A phenylalanine, flanked by a leucine and a cysteine, sits in a loop of the ferredoxin-type protein NapF from Pseudomonadota. The surface around it, mostly loops, is the site for a nanobody binder.

The target sequence is: MQFLRGDFNGKETPLRPPWAIAESLFTEICTNCGECISHCPTHIIKSARANFPVIDFSSGECLFCEQCVDVCKPQALLKSRAETPWAIKASINETTCIAYQGVECRSCFDPCEARAIQMPPRLGGISVPVLNSNDCTGCGACFSLCPVQAITMKHLSAIQ

The starting nanobody is: EVQLVESGGGLVQPGGSLRLSCAASGFTISGHGMSWVRQAPGKGLEWIGKIYRNGIIIYNPSLKSLVTISRDNSKNTLYLQMNSLRAEDTATYYCARQIYPWGLRGEDNYIWGQGTTVTVSS

Here is the predicted structure of the unmutated complex.
């Protein structure tokens, strides 16, 4: 039991659909019915370990459309008084990002509706993406469009 | 400076069809989520549907078979096609631009057009 303290990194916590109840309750309440999977218009909700749903941003972005919440009869996904859908944020691996290696690229900037990614002008160099996680909604639009897979989507454990 | 102007409303007979237009200025319509909403006399706002920036459209399930949302990016214009109109479809129809991508309910999360009135009456 206590060896589970390692999850404070957040990388071992599965990415549940938006408005998921607390992870410890989610696996108790979810009935593995698959309704959220079949009703996601961007097809980013997949069946994972023990047939629980997880988000896979490789196939698209979250529209925050609430279709998955609307069909979740056991209310493992519940839009109640909580204002934010999740704590998922994007981050940019500067070692992998081709813009940081000197190649023109705006693939993560253009789709960022929240404007959490900026491309400030740089004298004598190529603009690089700068991400402000406080502004990031976690929609994953940038993840699927990055040509070199420099984007990571995970929970910000520091928020918890 | 951001403006949304609806047009195409008017009197139509039951069973008829009508196409509403929403001309946008001050921003590029394809870069934002855009919604159609209506308000019948003496009633609250009823969401019709939304076209997302990526082109996916999600409708109110009770209206899904009666309406079609589209946009013409070259004219910066959003459309609502309505078919098989009934008296209960009499309302003021608004287009709206969503400010935040998720979450906040209510009128504060939208920039609204002026509305166009549709009357379905024999």
């Amino acid at each position: 039991m206590q060896f589970l303290r390692g999850d404070f990194n957040g990388k071992e916590t599965p990415l549940r659909p938006p408005w998921a109840i607390a992870e410890s309750l989610f696996t108790e309440i979810c009935t593995n019915c698959g309704e959220c999977i079949s009703h996601c218009p961007t097809h980013i909700i997949k069946s994972a370990r023990a047939n629980f749903p997880v988000i896979d941003f490789s196939s698209g972005e979250c529209l925050f459309c609430e279709q998955c919440v609307d069909v979740c009869k056991p209310q493992a996904l519940l839009k109640s008084r909580a204002e934010t859908p999740w704590a998922i944020k994007a981050s940019i691996n500067e070692t992998t990002c081709i813009a940081y290696q000197g190649v023109e690229c705006r693939s993560c900037f253009d789709p960022c509706e929240a404007r959490a990614i900026q491309m400030p002008p740089r004298l004598g160099g190529i603009s690089v993406p700068v991400l402000n996680s406080n502004d990031c909604t976690g929609c994953g639009a940038c993840f699927s469009l990055c040509p070199v897979q420099a984007i990571t989507m995970k929970h910000l454990s520091a928020i918890q | 400076e951001v403006q949304l102007v609806e047009s195409g409303g008017g009197l139509v007979q039951p069973g008829g069809s009508l196409r509403l237009s929403c001309a946008a200025s001050g921003f590029t319509i394809s870069g934002h989520g855009m919604s159609w909403v209506r308000q019948a006399p003496g009633k609250g706002l009823e969401w019709i549907g939304k076209i997302y920036r990526n082109g996916i459209i999600i409708y109110n399930p009770s209206l899904k078979s009666l309406v079609t949302i589209s946009r013409d990016n070259s004219k910066n214009t959003l459309y609502l096609q309505m078919n098989s109109l009934r008296a209960e479809d009499t309302a003021t129809y608004y287009c709206a631009r969503q400010i935040y991508p998720w979450g906040l309910r209510g009128e504060d999360n939208y920039i609204w057009g002026q509305g166009t009135t549709v009357t379905v009456s024999s």

Every structure and every effect on binding here comes from computer prediction, not measurement. Each candidate is made from, and compared with, the best design so far, called the parent. Numbering runs sequentially along each chain, not by an antibody scheme.

The binder's Tyr52, in CDR2, rests against target Leu63 and Cys65. Suppose we swap in Tyr52Phe: would predicted binding get an upgrade? No, it is more of a wash, and the parent stays. Phenylalanine keeps the same partners, suggesting that the hydroxyl adds little.

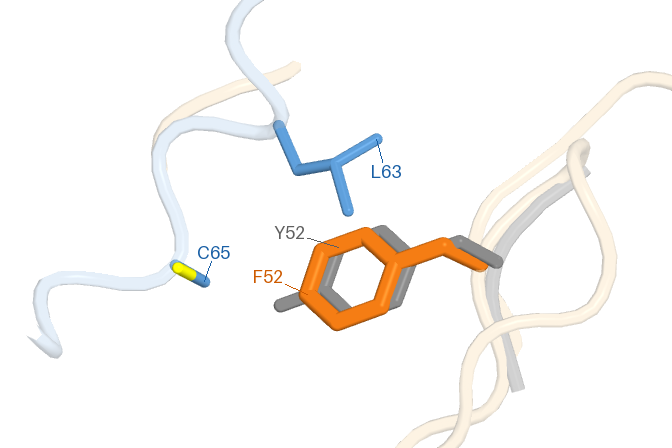
Tyr52Phe beside target Leu63 and Cys65, with the old side chain gray, the new one orange and target residues blue. The close-ups each come from a single predicted structure, whose polar contacts are dashed; a bond that most other predictions lack is treated as absent in the text.

Nearby in CDR2, Asn54 only grazes target Thr42, Glu61 and Leu63. Does Asn54Ile improve binding, or is it a liability? It improves predicted binding greatly, and this candidate becomes the parent. Ile54 settles against Leu63, a nonpolar pairing that probably explains the gain. Elsewhere, the backbone of binder Gly33 gains a hydrogen bond to target Glu113, while binder Arg53 loses its bond to the backbone of target Pro111.

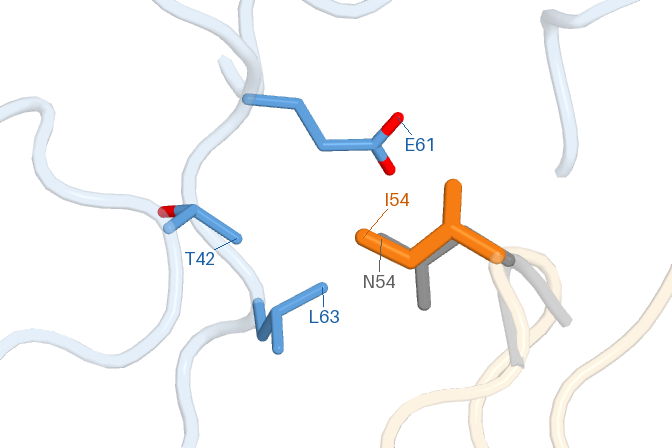
Asn54Ile with target Thr42, Glu61 and Leu63.

In CDR3, Leu104 brushes target Lys79 and Arg81. Is Leu104Phe harmful or helpful to the modelled complex? Neither; it is roughly neutral and is not kept. The ring finds no lasting partner, so its extra surface seems to go unused.

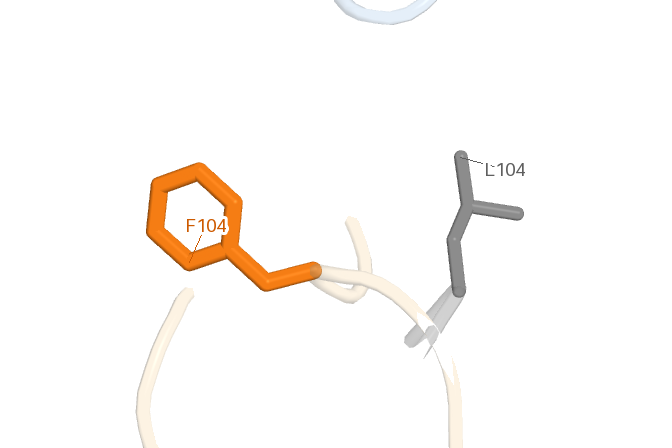
Leu104Phe, with the old binder laid onto the new pose and no target residue near enough to draw.

Binder Ile54 leans on target Leu63. Is binding lost with Ile54Leu? Yes, predicted binding declines, so isoleucine stays. The new leucine lies against target Glu61 instead. Being nonpolar is apparently not enough, and isoleucine's branch near the backbone may fit Leu63 better.

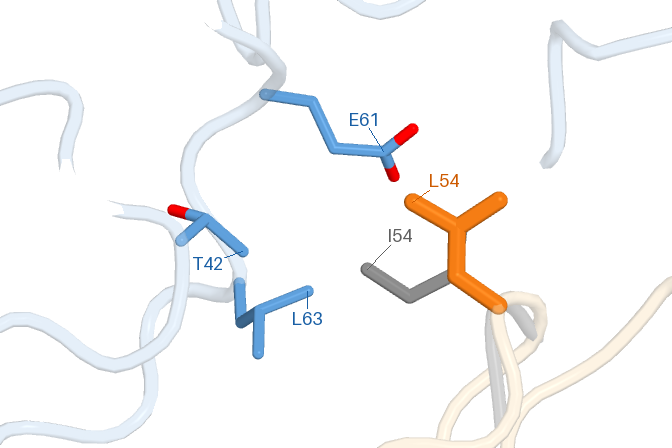
Ile54Leu with target Thr42, Glu61 and Leu63.

His32, in CDR1, just reaches target Glu113, while binder Ile54 meets target Leu63. Would His32Lys + Ile54Lys be an upgrade? No, it is a large predicted downgrade. Lys32 still only skims Glu113, and Lys54 trades Leu63 for a salt bridge with target Glu61. Neither change is isolated, but losing the nonpolar contact is again a plausible cost.

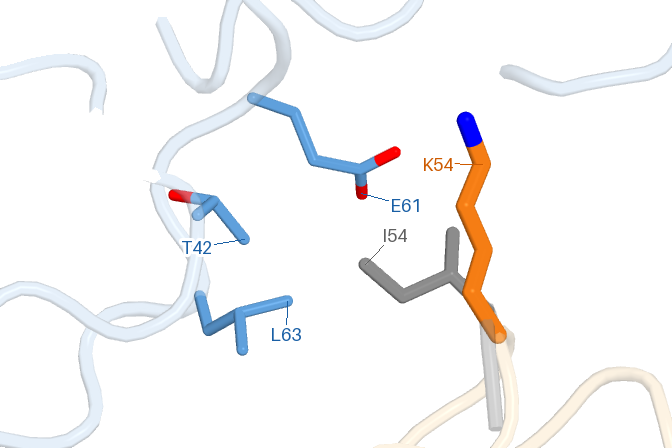
Ile54Lys with target Thr42, Glu61 and Leu63.

Pro101, in CDR3, sits against target Phe64. Does Pro101Ile improve predicted binding, or is it a liability? It is a severe liability, and proline stays. The candidate cannot be placed reliably on the target, so contacts offer no explanation. Proline restricts the backbone and may hold this loop in shape.

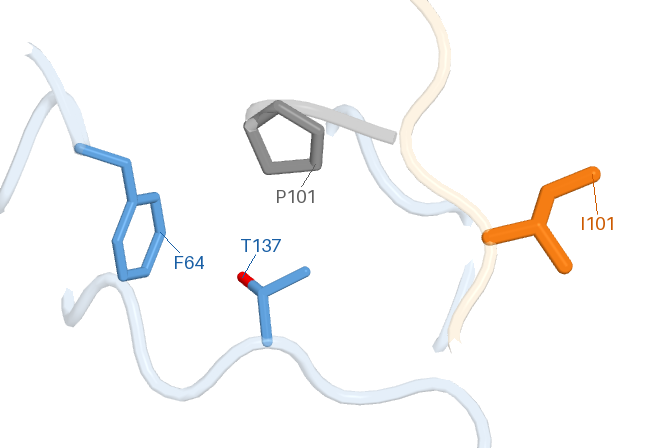
Pro101Ile laid onto the parent's pose, with target Phe64 and Thr137.

Its neighbor Trp102 nestles among target Trp19, Phe64, Thr84, Pro85 and Thr137, and hydrogen-bonds to the backbone of target Glu83. Is Trp102Ile harmful or helpful? Harmful, by the prediction, and it is dropped. The binder sits differently, with Ile102 reaching only Phe64, Pro85 and Thr137. The smaller side chain probably cannot span this broad patch, and it has no hydrogen-bond donor.

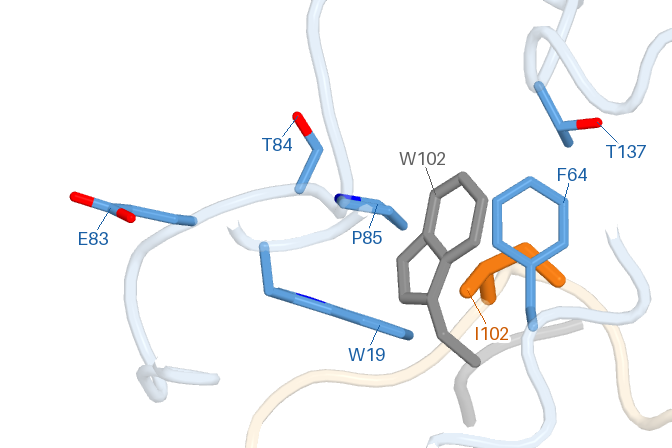
Trp102Ile among target Trp19, Phe64, Glu83, Thr84, Pro85 and Thr137.

Binder Trp102 covers that patch, and Gly33, in CDR1, bonds through its backbone to target Glu113. Is binding lost with Gly33Tyr + Trp102Tyr? Yes, predicted binding falls sharply, and the parent stands. Tyr33 presses on Glu113 without the hydrogen bond, while Tyr102 keeps the packing but loses the bond to target Glu83. Either loss could be responsible.

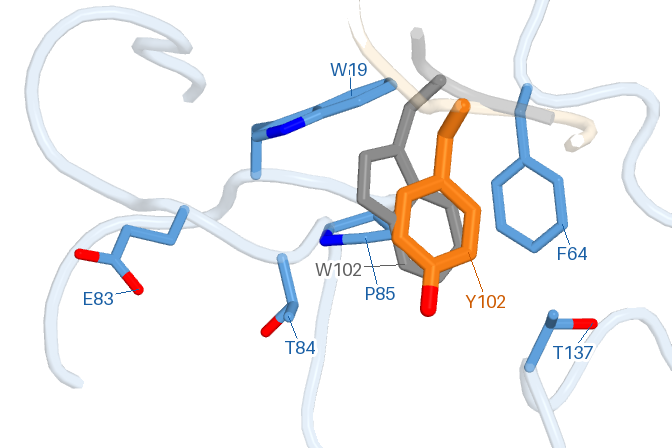
Trp102Tyr among target Trp19, Phe64, Glu83, Thr84, Pro85 and Thr137.

Binder His32 lightly touches target Glu113, and Gly106, in CDR3, has no stable partner on the target. Suppose we try His32Tyr + Gly106Asp: is that an upgrade? Yes, a predicted upgrade, and both changes enter the parent. Tyr32 lies against Glu113, Asp106 stays unengaged, and binder Arg53 regains its bond to the backbone of target Pro111. The larger ring is a plausible contributor, though neither change is tested alone.

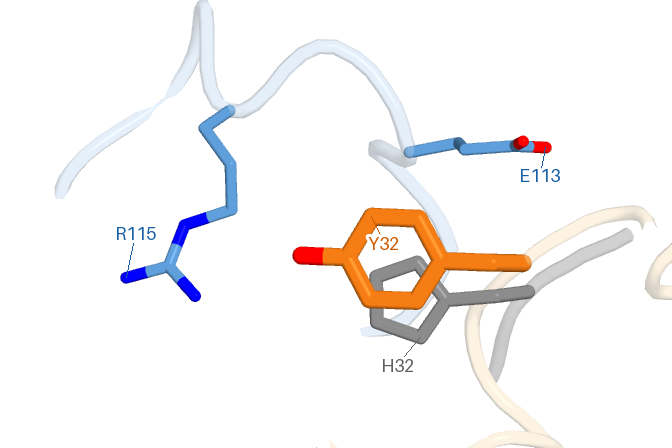
His32Tyr with target Glu113 and Arg115.

Arg53, in CDR2, forms a salt bridge with target Glu61 and both touches and bonds to target Pro111. Binder Leu104 now rests on target Glu66 and gives it a backbone hydrogen bond. Does Arg53Lys + Leu104Arg improve binding, or is it a liability? It is a predicted liability and is set aside. Lys53 keeps arginine's contacts, while Arg104 makes a salt bridge with Glu66 and bonds to the backbone of target Cys65. These contacts do not explain the decline.

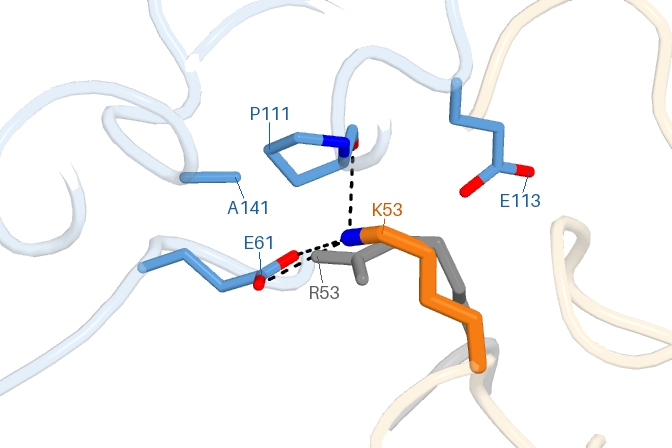
Arg53Lys with target Glu61, Pro111, Glu113 and Ala141.

Binder Tyr52 still lies on target Leu63 and Cys65. Is Tyr52Trp harmful or helpful to the modelled complex? Neither, so tyrosine remains. Tryptophan keeps that packing and adds a hydrogen bond to the Leu63 backbone. With tyrosine, phenylalanine and tryptophan faring alike, an aromatic face seems sufficient here.

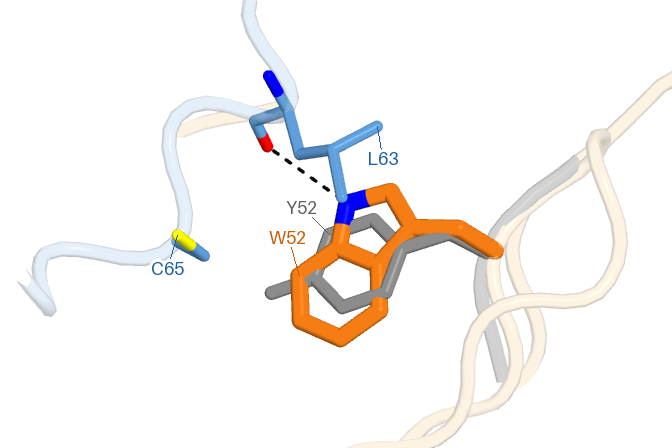
Tyr52Trp with target Leu63 and Cys65.

Binder Gly33 has its backbone bond to target Glu113, while binder Asp106 makes no lasting contact. Is binding lost with Gly33His + Asp106Trp? Yes, computed binding drops steeply, and neither is kept. His33 retains the bond and adds packing and further hydrogen bonding with Glu113; Trp106 finds no partner. However, binder Arg53 loses its bond to target Pro111, and binder Trp102 parts from target Trp19. Bulk at position 33 may disturb the wider fit, though Trp106 could share the blame.

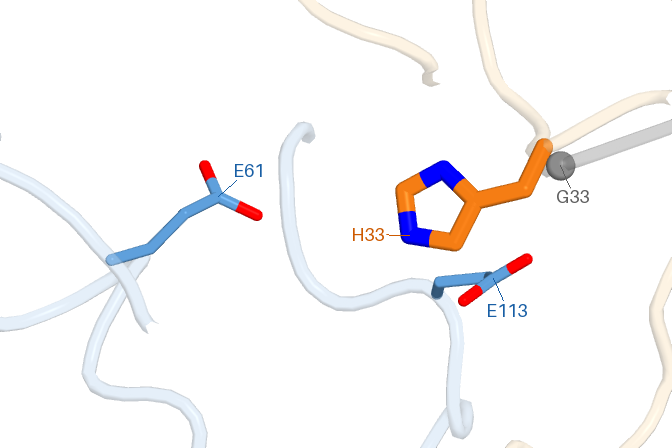
Gly33His with target Glu61 and Glu113.

In CDR3, Gly103 grazes target Glu66, which binder Leu104 holds by packing and a backbone bond. Would Gly103Glu + Leu104Asn be an upgrade? No, the prediction is a wash, leaving the parent unchanged. Glu103 forms a salt bridge with target Lys79, and Asn104 hydrogen-bonds to Glu66 and the backbone of target Phe64. Lost packing may offset these gains, as binder Pro101 leaves Phe64 and binder Trp102 leaves target Trp19.

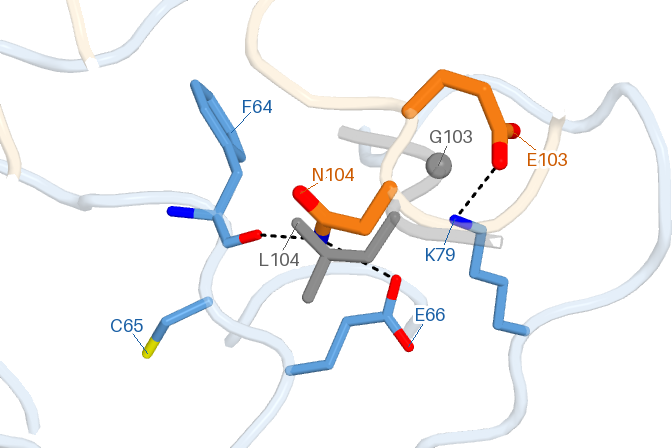
Gly103Glu + Leu104Asn with target Phe64, Cys65, Glu66 and Lys79.

Neither Ile29 in CDR1 nor Glu107 in CDR3 consistently touches the target. Does Ile29Phe + Glu107Phe improve binding, or is it a liability? It improves predicted binding and becomes the parent. Neither ring engages the target, and binder Ile58 loses contact with target Cys65, so the contacts leave the gain unexplained. An effect on the binder's own loops is possible.

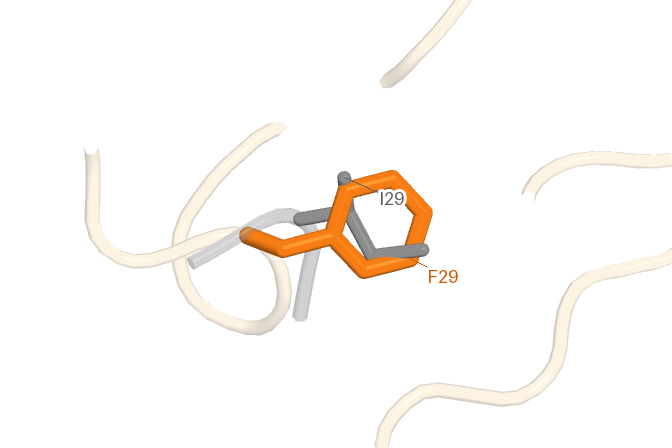
Ile29Phe, with no target residue near enough to draw.

Binder Gly33 bonds to target Glu113, and binder Arg53 holds target Glu61 and Pro111. Is Gly33Tyr + Arg53His harmful or helpful? It is predicted to be very harmful and is discarded. Tyr33 touches Glu113 without the backbone bond. His53 hydrogen-bonds to Glu61 and Glu113 but gives up the salt bridge and Pro111, and surrounding contacts rearrange. Crowding at 33 and the loss of arginine's charge and reach may both matter.

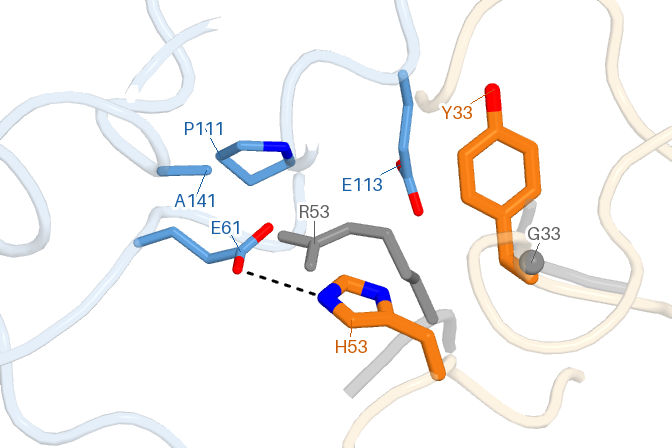
Gly33Tyr + Arg53His with target Glu61, Pro111, Glu113 and Ala141.

Gly31, in CDR1, skims target Glu113 and Arg115. Is binding lost with Gly31Thr? No, predicted binding is preserved, though the parent stays. Thr31 leans on Glu113 while binder Gly33 loses its bond to that residue, perhaps an even trade.

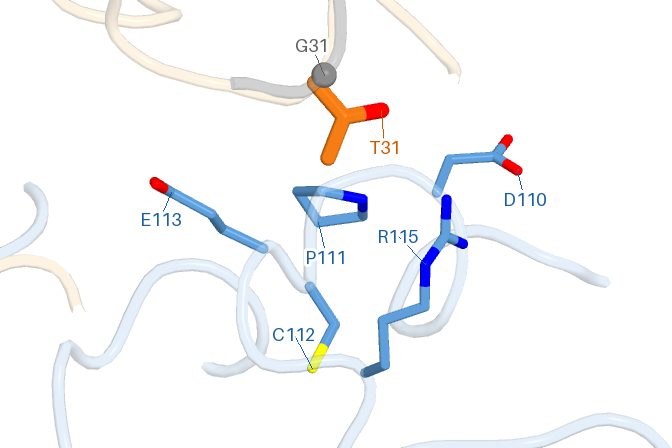
Gly31Thr with target Asp110, Pro111, Cys112, Glu113 and Arg115.

Binder Tyr52 covers target Leu63 and Cys65, beside binder Arg53 on target Glu61 and Pro111. Suppose we swap in Tyr52Lys + Arg53Tyr: would that be an upgrade? No, it is a large predicted downgrade. Lys52 forms salt bridges with target Glu61 and Glu113, while Tyr53 rests on target Asp110 and Pro111 and bonds to the Asp110 backbone. The binder shifts, and although its Lys50 gains a salt bridge to Glu113, its Ile54 leaves Leu63 and its Ile56 leaves target Pro41. The new charge pairs apparently cannot replace the nonpolar packing.

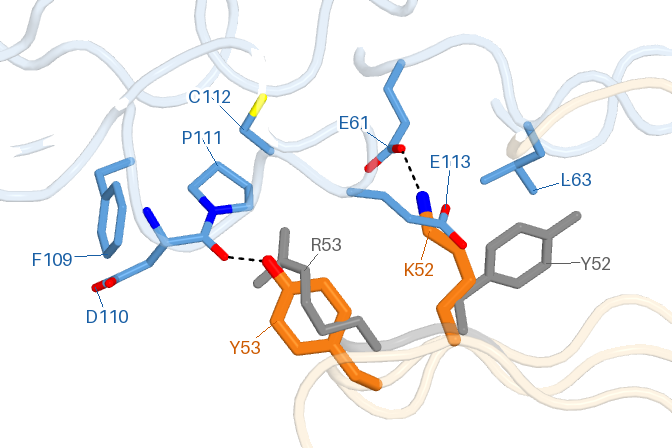
Tyr52Lys + Arg53Tyr, with the old binder laid onto the new pose, near target Glu61, Leu63, Asp110, Pro111 and Glu113.

The best design carries Ile29Phe + His32Tyr + Asn54Ile + Gly106Asp + Glu107Phe. It is predicted to bind far better than the start, with a confidently modelled interface.

Its sequence is: EVQLVESGGGLVQPGGSLRLSCAASGFTFSGYGMSWVRQAPGKGLEWIGKIYRIGIIIYNPSLKSLVTISRDNSKNTLYLQMNSLRAEDTATYYCARQIYPWGLRDFDNYIWGQGTTVTVSS

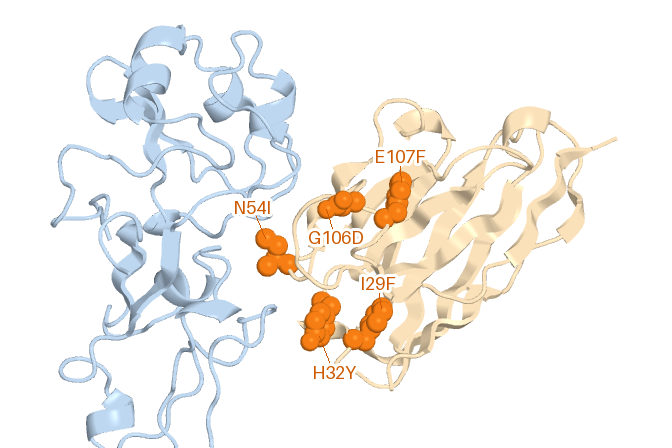
The final complex, with the target pale blue, the binder pale orange and side chains that differ from the start as orange spheres.

What, then, does NapF want from a binder? The predictions favor a nonpolar CDR2 surface around target Leu63: an aromatic ring at binder position 52 and isoleucine at 54, alongside Ile56, which is never varied. They favor arginine at 53, reaching target Glu61 and Pro111. Facing target Glu113, the preferred binder has tyrosine at 32 and glycine at 33, though the evidence at 32, 33 and 53 comes only from paired changes. In CDR3, they favor proline at 101 and tryptophan at 102 around target Phe64, while 104 tolerates more variety. Phe29, Asp106 and Phe107 accompany predicted gains without steadily touching the target.

The predictions argue against replacing the binder's Pro101, shrinking its Trp102, putting bulk at 33, or giving up the packing on target Leu63 for extra salt bridges.